# Designing a minibinder for a Bacillus YolD-like family protein

The target is a YolD-like family protein from Bacillus, possibly a single domain of it.

Target sequence: MKFILPEHNEALRQLHLAKKIERLVLSPEQLEEFEYTIATAMSEDLALNFDLFDNRFVREITGKVGYVDHLRKEFKVKDDRGDTNFIRFADILNVKTP

Starting minibinder: MSREEFRRLRREAREAARERMGREPSDEIVEDVFWGVINVDNFLRYGGDPRELRRQLRRILRRLRQ

A model of the two together, with the target as the first chain:
């Protein structure tokens, strides 16, 4: 019987840390690009695909933004299953049209 | 929308906030007004939860009195 290999766990931990570090250095220009993409999709009633950092892995959500709360730094997305998701700007890794 | 329109809406939000407050608004207030306008427009065109919108508008008006 084998235990989980240490290098497997360490590699996953390093990947999570690297992604957190990358998120922390998101430039103001990238943030403006995300905001522009979100605003444009809202005005045109278009769905967006989001890559999100969820503290361990990248998560993917596709849906329409219906509401942006700048004070809380979050926005609401109704995904393609009809579920409501609240997404923080700080967790966005990428936004694109599907 | 175009990038010019996006930036124009932000400039208009700053001007509207300045006029209501009688002084230069902070960037945070400008962003709150900017997104509030987008949220209202989205709600009017495509629907949504009117309670969410009402809460946000009250919050924005409160901030504009500060």
């Amino acid at each position: 019987m084998k235990f989980i290999l240490p290098e497997h766990n360490e590699a996953l931990r390093q990947l999570h840390l690297a992604k957190k570090i990358e998120r922390l250095v998101l430039s103001p220009e990238q943030l403006e690009e995300f905001e522009y993409t979100i605003a444009t999709a809202m005005s045109e009633d278009l769905a967006l695909n989001f890559d999100l950092f969820d503290n361990r892995f990248v998560r993917e959500i596709t849906g329409k933004v219906g509401y942006v709360d700048h004070l809380r730094k979050e926005f609401k997305v109704k995904d393609d299953r009809g579920d409501t998701n609240f997404i923080r700007f700080a967790d966005i890794l990428n936004v694109k049209t599907p | 929308m175009s990038r010019e329109e996006f930036r124009r809406l932000r400039r208009e939000a700053r001007e509207a906030a300045r006029e209501r407050m009688g002084r230069e608004p902070s960037d945070e207030i400008v962003e709150d007004v900017f997104w509030g306008v987008i949220n209202v427009d989205n709600f009017l065109r495509y629907g949504g939860d009117p309670r969410e919108l009402r809460r946000q508008l009250r919050r924005i008006l409160r901030r504009l009195r500060q």

All structures and outcomes here come from computation, and none has been measured in the lab.

## The binder's N-terminus and first helix

What happens when the binder takes M1G and R45E together?

Predicted affinity decreases sharply against the incumbent, the best design so far, which here is the starting one. Binder M1, in the opening loop, rests on target A39 and T40 and makes backbone hydrogen bonds with Y36 and E44. Binder R45, in helix 2, only grazes target S43. The mutant cannot be placed reliably on the target. Glycine strips away a packing side chain and glutamate adds negative charge near an acidic surface, so either swap could be responsible.

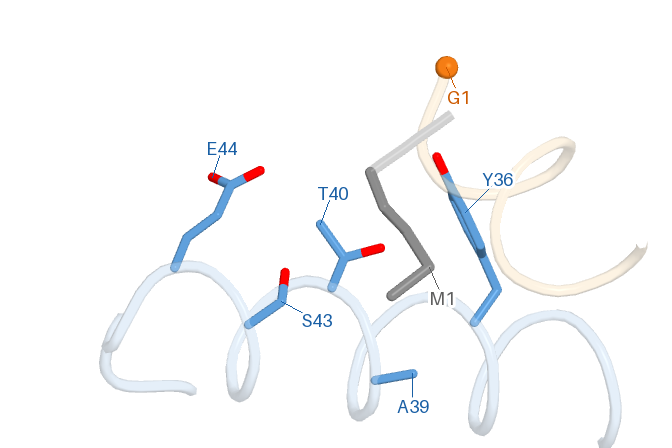
Binder swap M1G is overlaid on the earlier pose near target Y36, A39, T40 and E44, with the old side chain gray, the new one orange and target residues blue. These views use one predicted model apiece and draw its polar contacts as dashes; some don't hold up in repeat predictions, and the text doesn't count them.

How does the binder fare with R3W alone?

This mutant is strongly disfavored by the calculation. Binder R3, in helix 1, forms a salt bridge with target E33, lies against Y36 and makes a backbone hydrogen bond with it. With tryptophan there, no dependable pose emerges. Arginine probably suits the site because its long stem can cover an aromatic ring while its charged tip reaches an acid, which tryptophan cannot do.

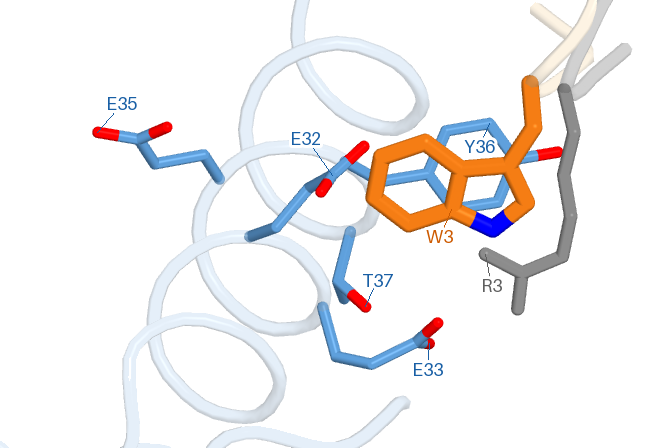
Binder swap R3W is overlaid on the earlier pose beside target E32, E33, E35 and Y36.

What about F6I combined with R59E?

The pair is expected to hurt a great deal. Binder F6, in helix 1, nestles against target E35, Y36 and A39. Binder R59, in helix 3, pairs with target D69 and leans on L71, though it also sits near the positive R72. The mutant's binding mode is uncertain. Isoleucine may fill the ring's space poorly, and glutamate may repel D69, but these effects cannot be separated.

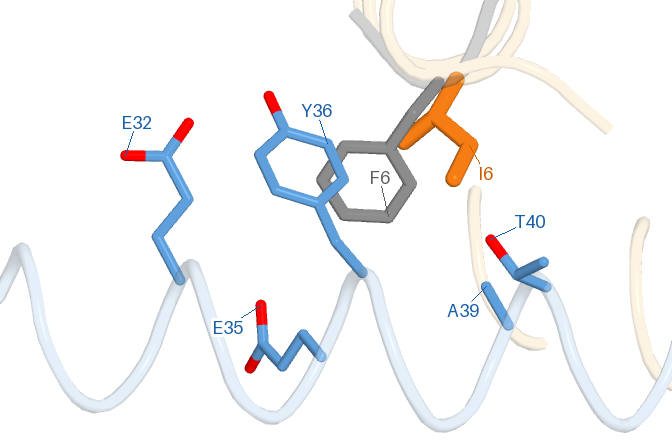
Binder swap F6I is shown with target E35, Y36, A39 and their neighbors.

What does F6Y do on its own?

Predicted affinity decreases. The binder's new tyrosine still touches target Y36 and A39 but loses the packing that phenylalanine has with E35. The only chemical difference is a hydroxyl group, which suggests a snug site with little room for a polar tip.

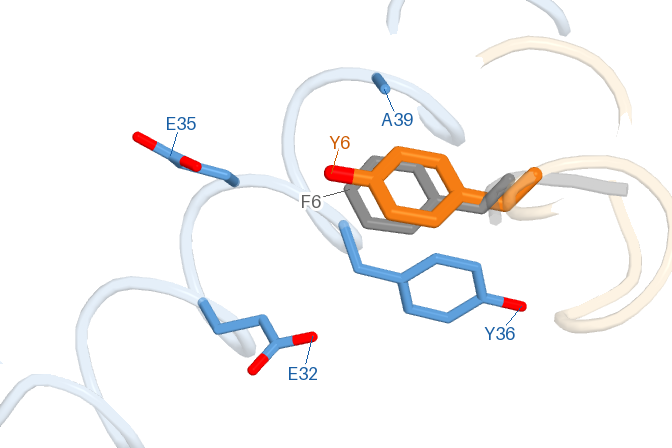
Binder swap F6Y is shown among target E32, E35, Y36 and A39.

## Around the target's Y67 and M42

Does L53F make a difference?

The prediction is essentially unchanged, and the incumbent stays. Binder L53, in helix 3, only brushes target Y67, and phenylalanine makes no lasting contact with the target. An aromatic ring near another aromatic ring does not necessarily reach it.

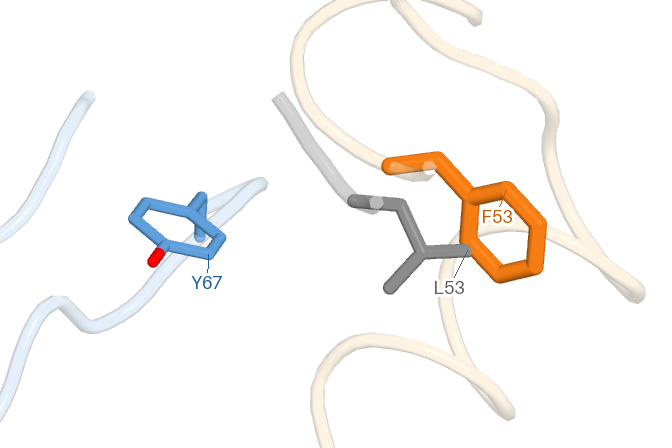
Binder swap L53F is shown near target Y67.

Where do M1S, R3W and E52L leave the design?

The calculation disfavors this mutant heavily. Along with the packing of binder M1 and the salt bridge of R3, it gives up E52, a helix 3 residue that lies on target Y67, makes a backbone hydrogen bond with it and pairs with K76. No convincing complex is predicted. R3W is very costly by itself, so this result says little about the other two swaps.

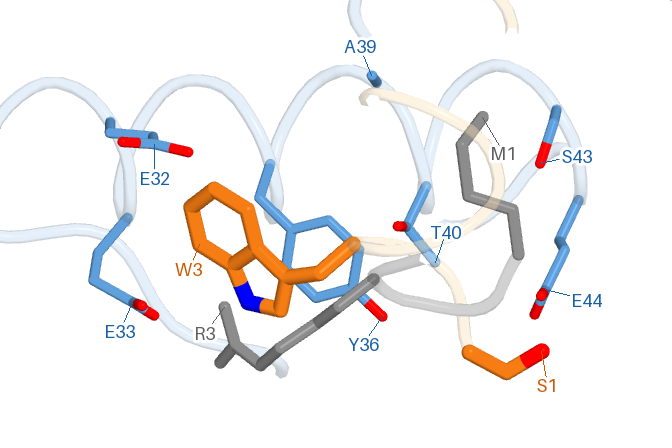
Binder swaps M1S and R3W are overlaid on the earlier pose near target E33, Y36, A39, T40 and E44.

What follows from E28D, E31G and N42F, all in helix 2?

Predicted affinity increases, and this mutant becomes the incumbent with all three swaps. Binder E28 has only a glancing contact with target H70, whereas D28 forms a salt bridge with K73. Binder E31 packs on H70 but sits close to the target's negative E35; glycine gives up most of that packing and removes the like charge. Binder N42 touches target M42 and hydrogen-bonds to its backbone, while F42 trades that bond for packing across M42 and G66.

Elsewhere, binder W35 gains a hydrogen bond to target E35, and binder Q56 gains one to the backbone of V68. Better charge matching and broader nonpolar contact are both plausible causes, and no single swap can take the credit.

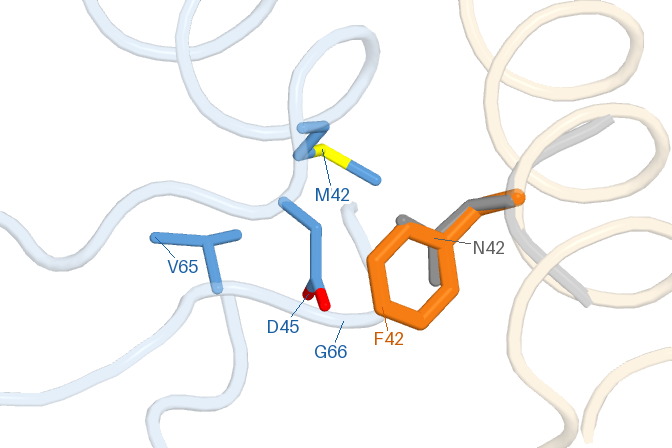
Binder swap N42F is shown with target M42, D45, V65 and G66.

How do M1I and E52F compare with the new incumbent?

Together they are expected to hurt badly. Binder I1 keeps the backbone hydrogen bond with target Y36 and the packing on T40, but loses methionine's contacts with A39 and E44. Binder F52 stays on target Y67 but no longer packs or pairs with K76. A new hydrogen bond from binder Q56 to Y67 does not compensate. Methionine's reach, glutamate's charge or both may be what is missing.

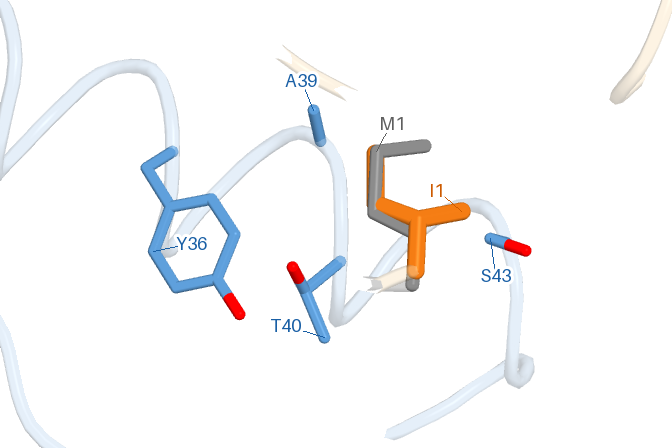
Binder swap M1I is shown beside target Y36, A39, T40 and S43.

What is the effect of D27H, N39L and R63H?

There is a large decrease in predicted affinity, and the binder shifts on the target. Binder N39, in helix 2, lies against target Y67 and hydrogen-bonds to the backbone of V68; L39 holds no steady contact. Binder position 27 moves from skimming target H70 to skimming L26 and L31, and position 63 loses its faint touch on L71. The hydrogen bonds from binder W35 to target E35 and from binder R45 to the backbone of S43 also disappear. Leucine cannot hydrogen-bond to the edge of a strand, making N39L a likely suspect, though it is not tested alone.

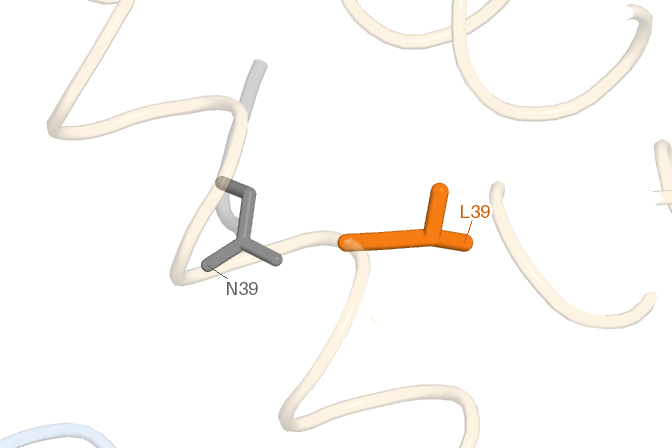
Binder swap N39L is shown with the old binder overlaid on the new pose and no target residue close enough to draw.

## The Y36 patch and the target's H70 loop

What does the calculation make of F6M?

It strongly disfavors the swap. The packing of binder F6 on target E35, Y36 and A39 gives way to a complex that cannot be modelled with confidence. Methionine is nonpolar, but it is flexible and lacks a flat face. Together with the tyrosine and isoleucine mutants, this suggests that the site reads the particular shape of phenylalanine.

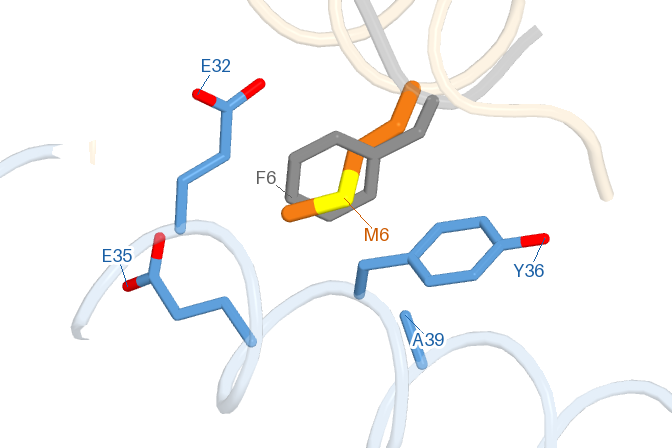
Binder swap F6M is shown among target E32, E35, Y36 and A39.

And R20I with I60V?

This mutant is favored by the calculation, and both swaps pass into the incumbent. Neither binder position 20, in helix 1, nor position 60, in helix 3, holds a steady target contact before or after. Elsewhere, binder D28 gains a hydrogen bond to target H70, and binder D32 comes to rest against it. Direct contacts do not explain the gain, so an effect through the binder's own fold is only a possibility.

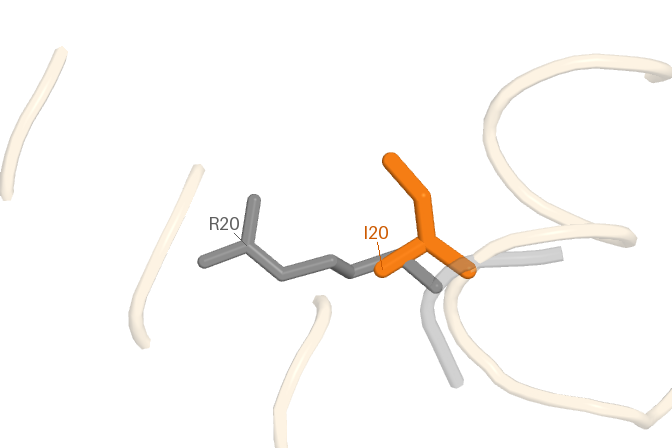
Binder swap R20I is shown with no target residue near enough to draw.

What comes of S2F, G31Y and R59W?

Predicted affinity decreases steeply. In the incumbent, binder S2 just reaches target Y36, G31 just reaches H70, and R59 pairs with D69 while packing on L71. With large aromatic side chains at all three positions, the pose is no longer well defined. Crowding or the lost salt bridge could account for this, and the blame cannot be assigned to one swap.

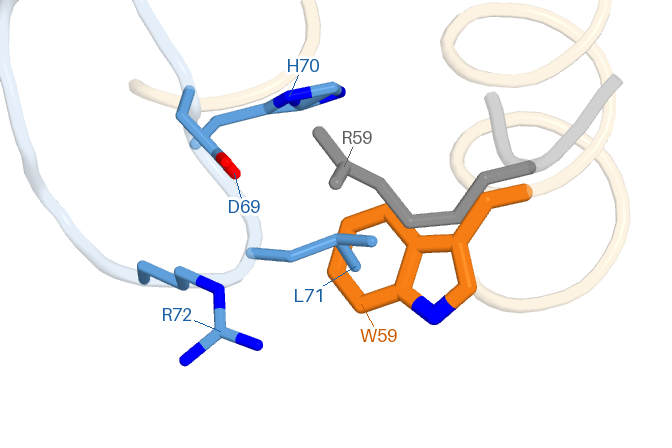
Binder swap R59W is shown beside target D69, H70, L71 and R72.

Does G36L change anything?

It is expected to help, and it is carried forward in the incumbent. Binder position 36, in helix 2, has no steady target contact as either residue. Nearby, binder D32 takes over from D28 in hydrogen bonding to target H70, and its packing moves from H70 to L71. Leucine favors a helix much more than glycine does, so it may steady this segment and adjust how it meets the target's loop.

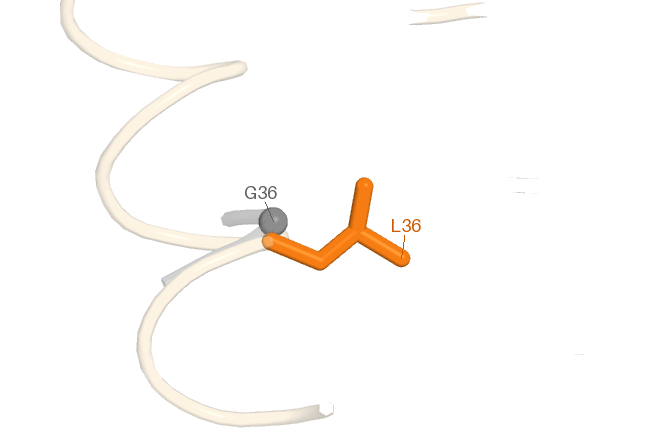
Binder swap G36L is shown with no target residue within drawing range.

## The rim near the target's S43, L71 and K76

What happens with Y46L?

The swap is disfavored by the calculation. Binder Y46, in helix 2, packs on target D45 and hydrogen-bonds to the backbone of S43. Leucine keeps the packing but cannot make the bond. Binder R45 picks up a hydrogen bond to the backbone of target M42 and packs on S43, while binder D32 loses touch with L71. The tyrosine hydroxyl probably matters here, since the new contacts do not make up the loss.

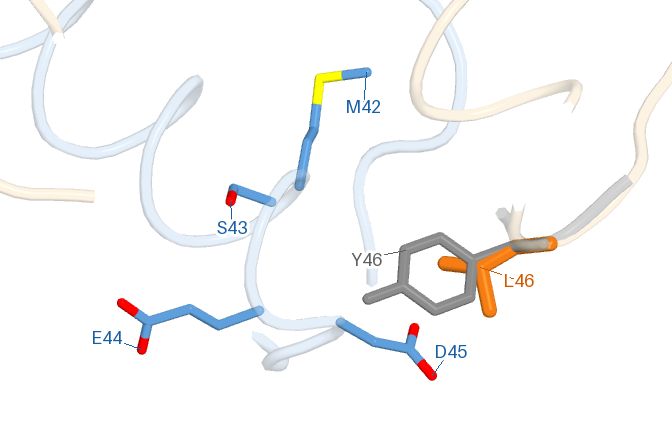
Binder swap Y46L is shown with target M42, S43, E44 and D45.

What if V60I restores the original residue?

Predicted affinity stays about level, and the incumbent keeps valine. Binder V60 now lightly touches target L71, and isoleucine packs on it more fully to no clear benefit. This hints that R20I matters more than I60V in their shared gain, although G36L has since changed the background.

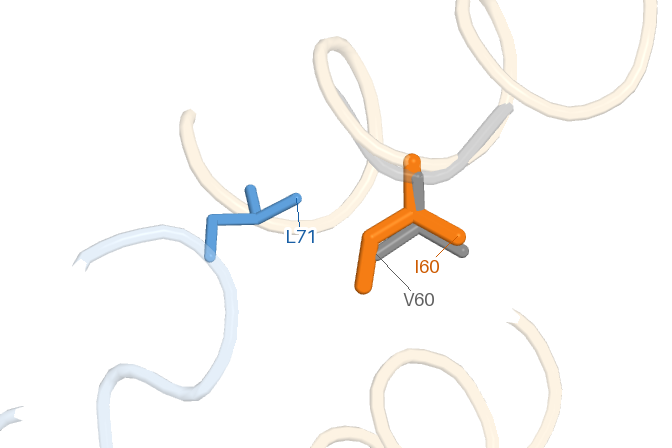
Binder swap V60I is shown next to target L71.

How do I38G, Y46L and E52K perform together?

The combination is expected to hurt severely. Binder G38 loses isoleucine's packing on target M42, and L46 again lacks the hydrogen bond to S43. Binder K52 remains on target Y67 but turns a salt bridge with K76 into a meeting of positive charges. Binder R45 gains the same contacts as with Y46L alone, and binder Q56 switches its hydrogen bond from the backbone of target V68 to Y67. The loss exceeds that of Y46L alone, implicating I38G, E52K or both.

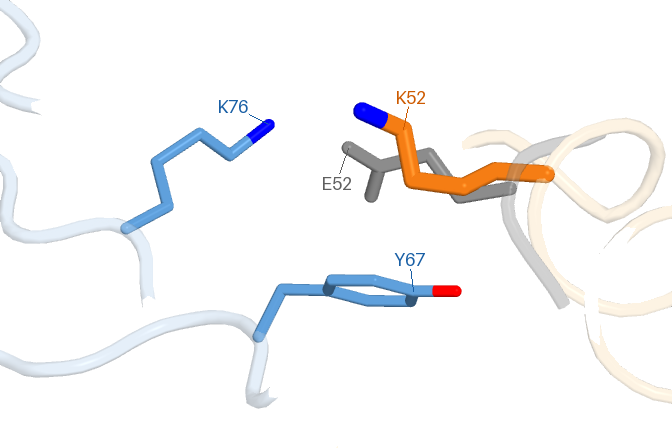
Binder swap E52K is shown with target Y67 and K76.

## What this target wants from a binder

The best design overall carries R20I, E28D, E31G, G36L, N42F and I60V. The calculation favors it strongly over the start and models its interface with confidence.

Final minibinder: MSREEFRRLRREAREAAREIMGREPSDDIVGDVFWLVINVDFFLRYGGDPRELRRQLRRVLRRLRQ

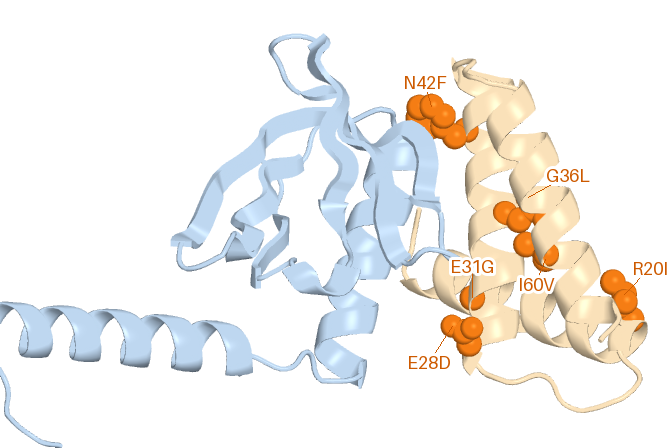
The final complex is shown with the target pale blue, the binder pale orange and the side chains that differ from the start as orange spheres.

Along the target's acidic helix, the predictions favor positive charges beside well-fitted nonpolar groups. Binder R3 and R10 pair with target E33 and E35, while binder F6 and M1 cover the patch around Y36 and A39. Single swaps give the firmest support to arginine at position 3 and phenylalanine at position 6.

In the middle, the favored design lays binder W35 across target E35, I38, A39, V68 and H70, and covers target M42 with binder I38 and F42. Exposed target backbone takes polar partners, with binder N39 and Q56 at V68 and binder Y46 at S43. Binder D28 and E52 offer negative charges to target K73 and K76, binder D32 hydrogen-bonds to H70, and binder R59 and R63 rest on L71. Apart from Y46, these preferences rest on modelled contacts or grouped swaps. Away from the interface, leucine is favored over glycine at binder position 36.

The predictions argue against tryptophan at binder position 3, tyrosine or methionine at position 6, and leucine at position 46. More tentatively, they discourage placing like charges beside target E35 or K76, and replacing hydrogen-bonding or charged partners with nonpolar bulk.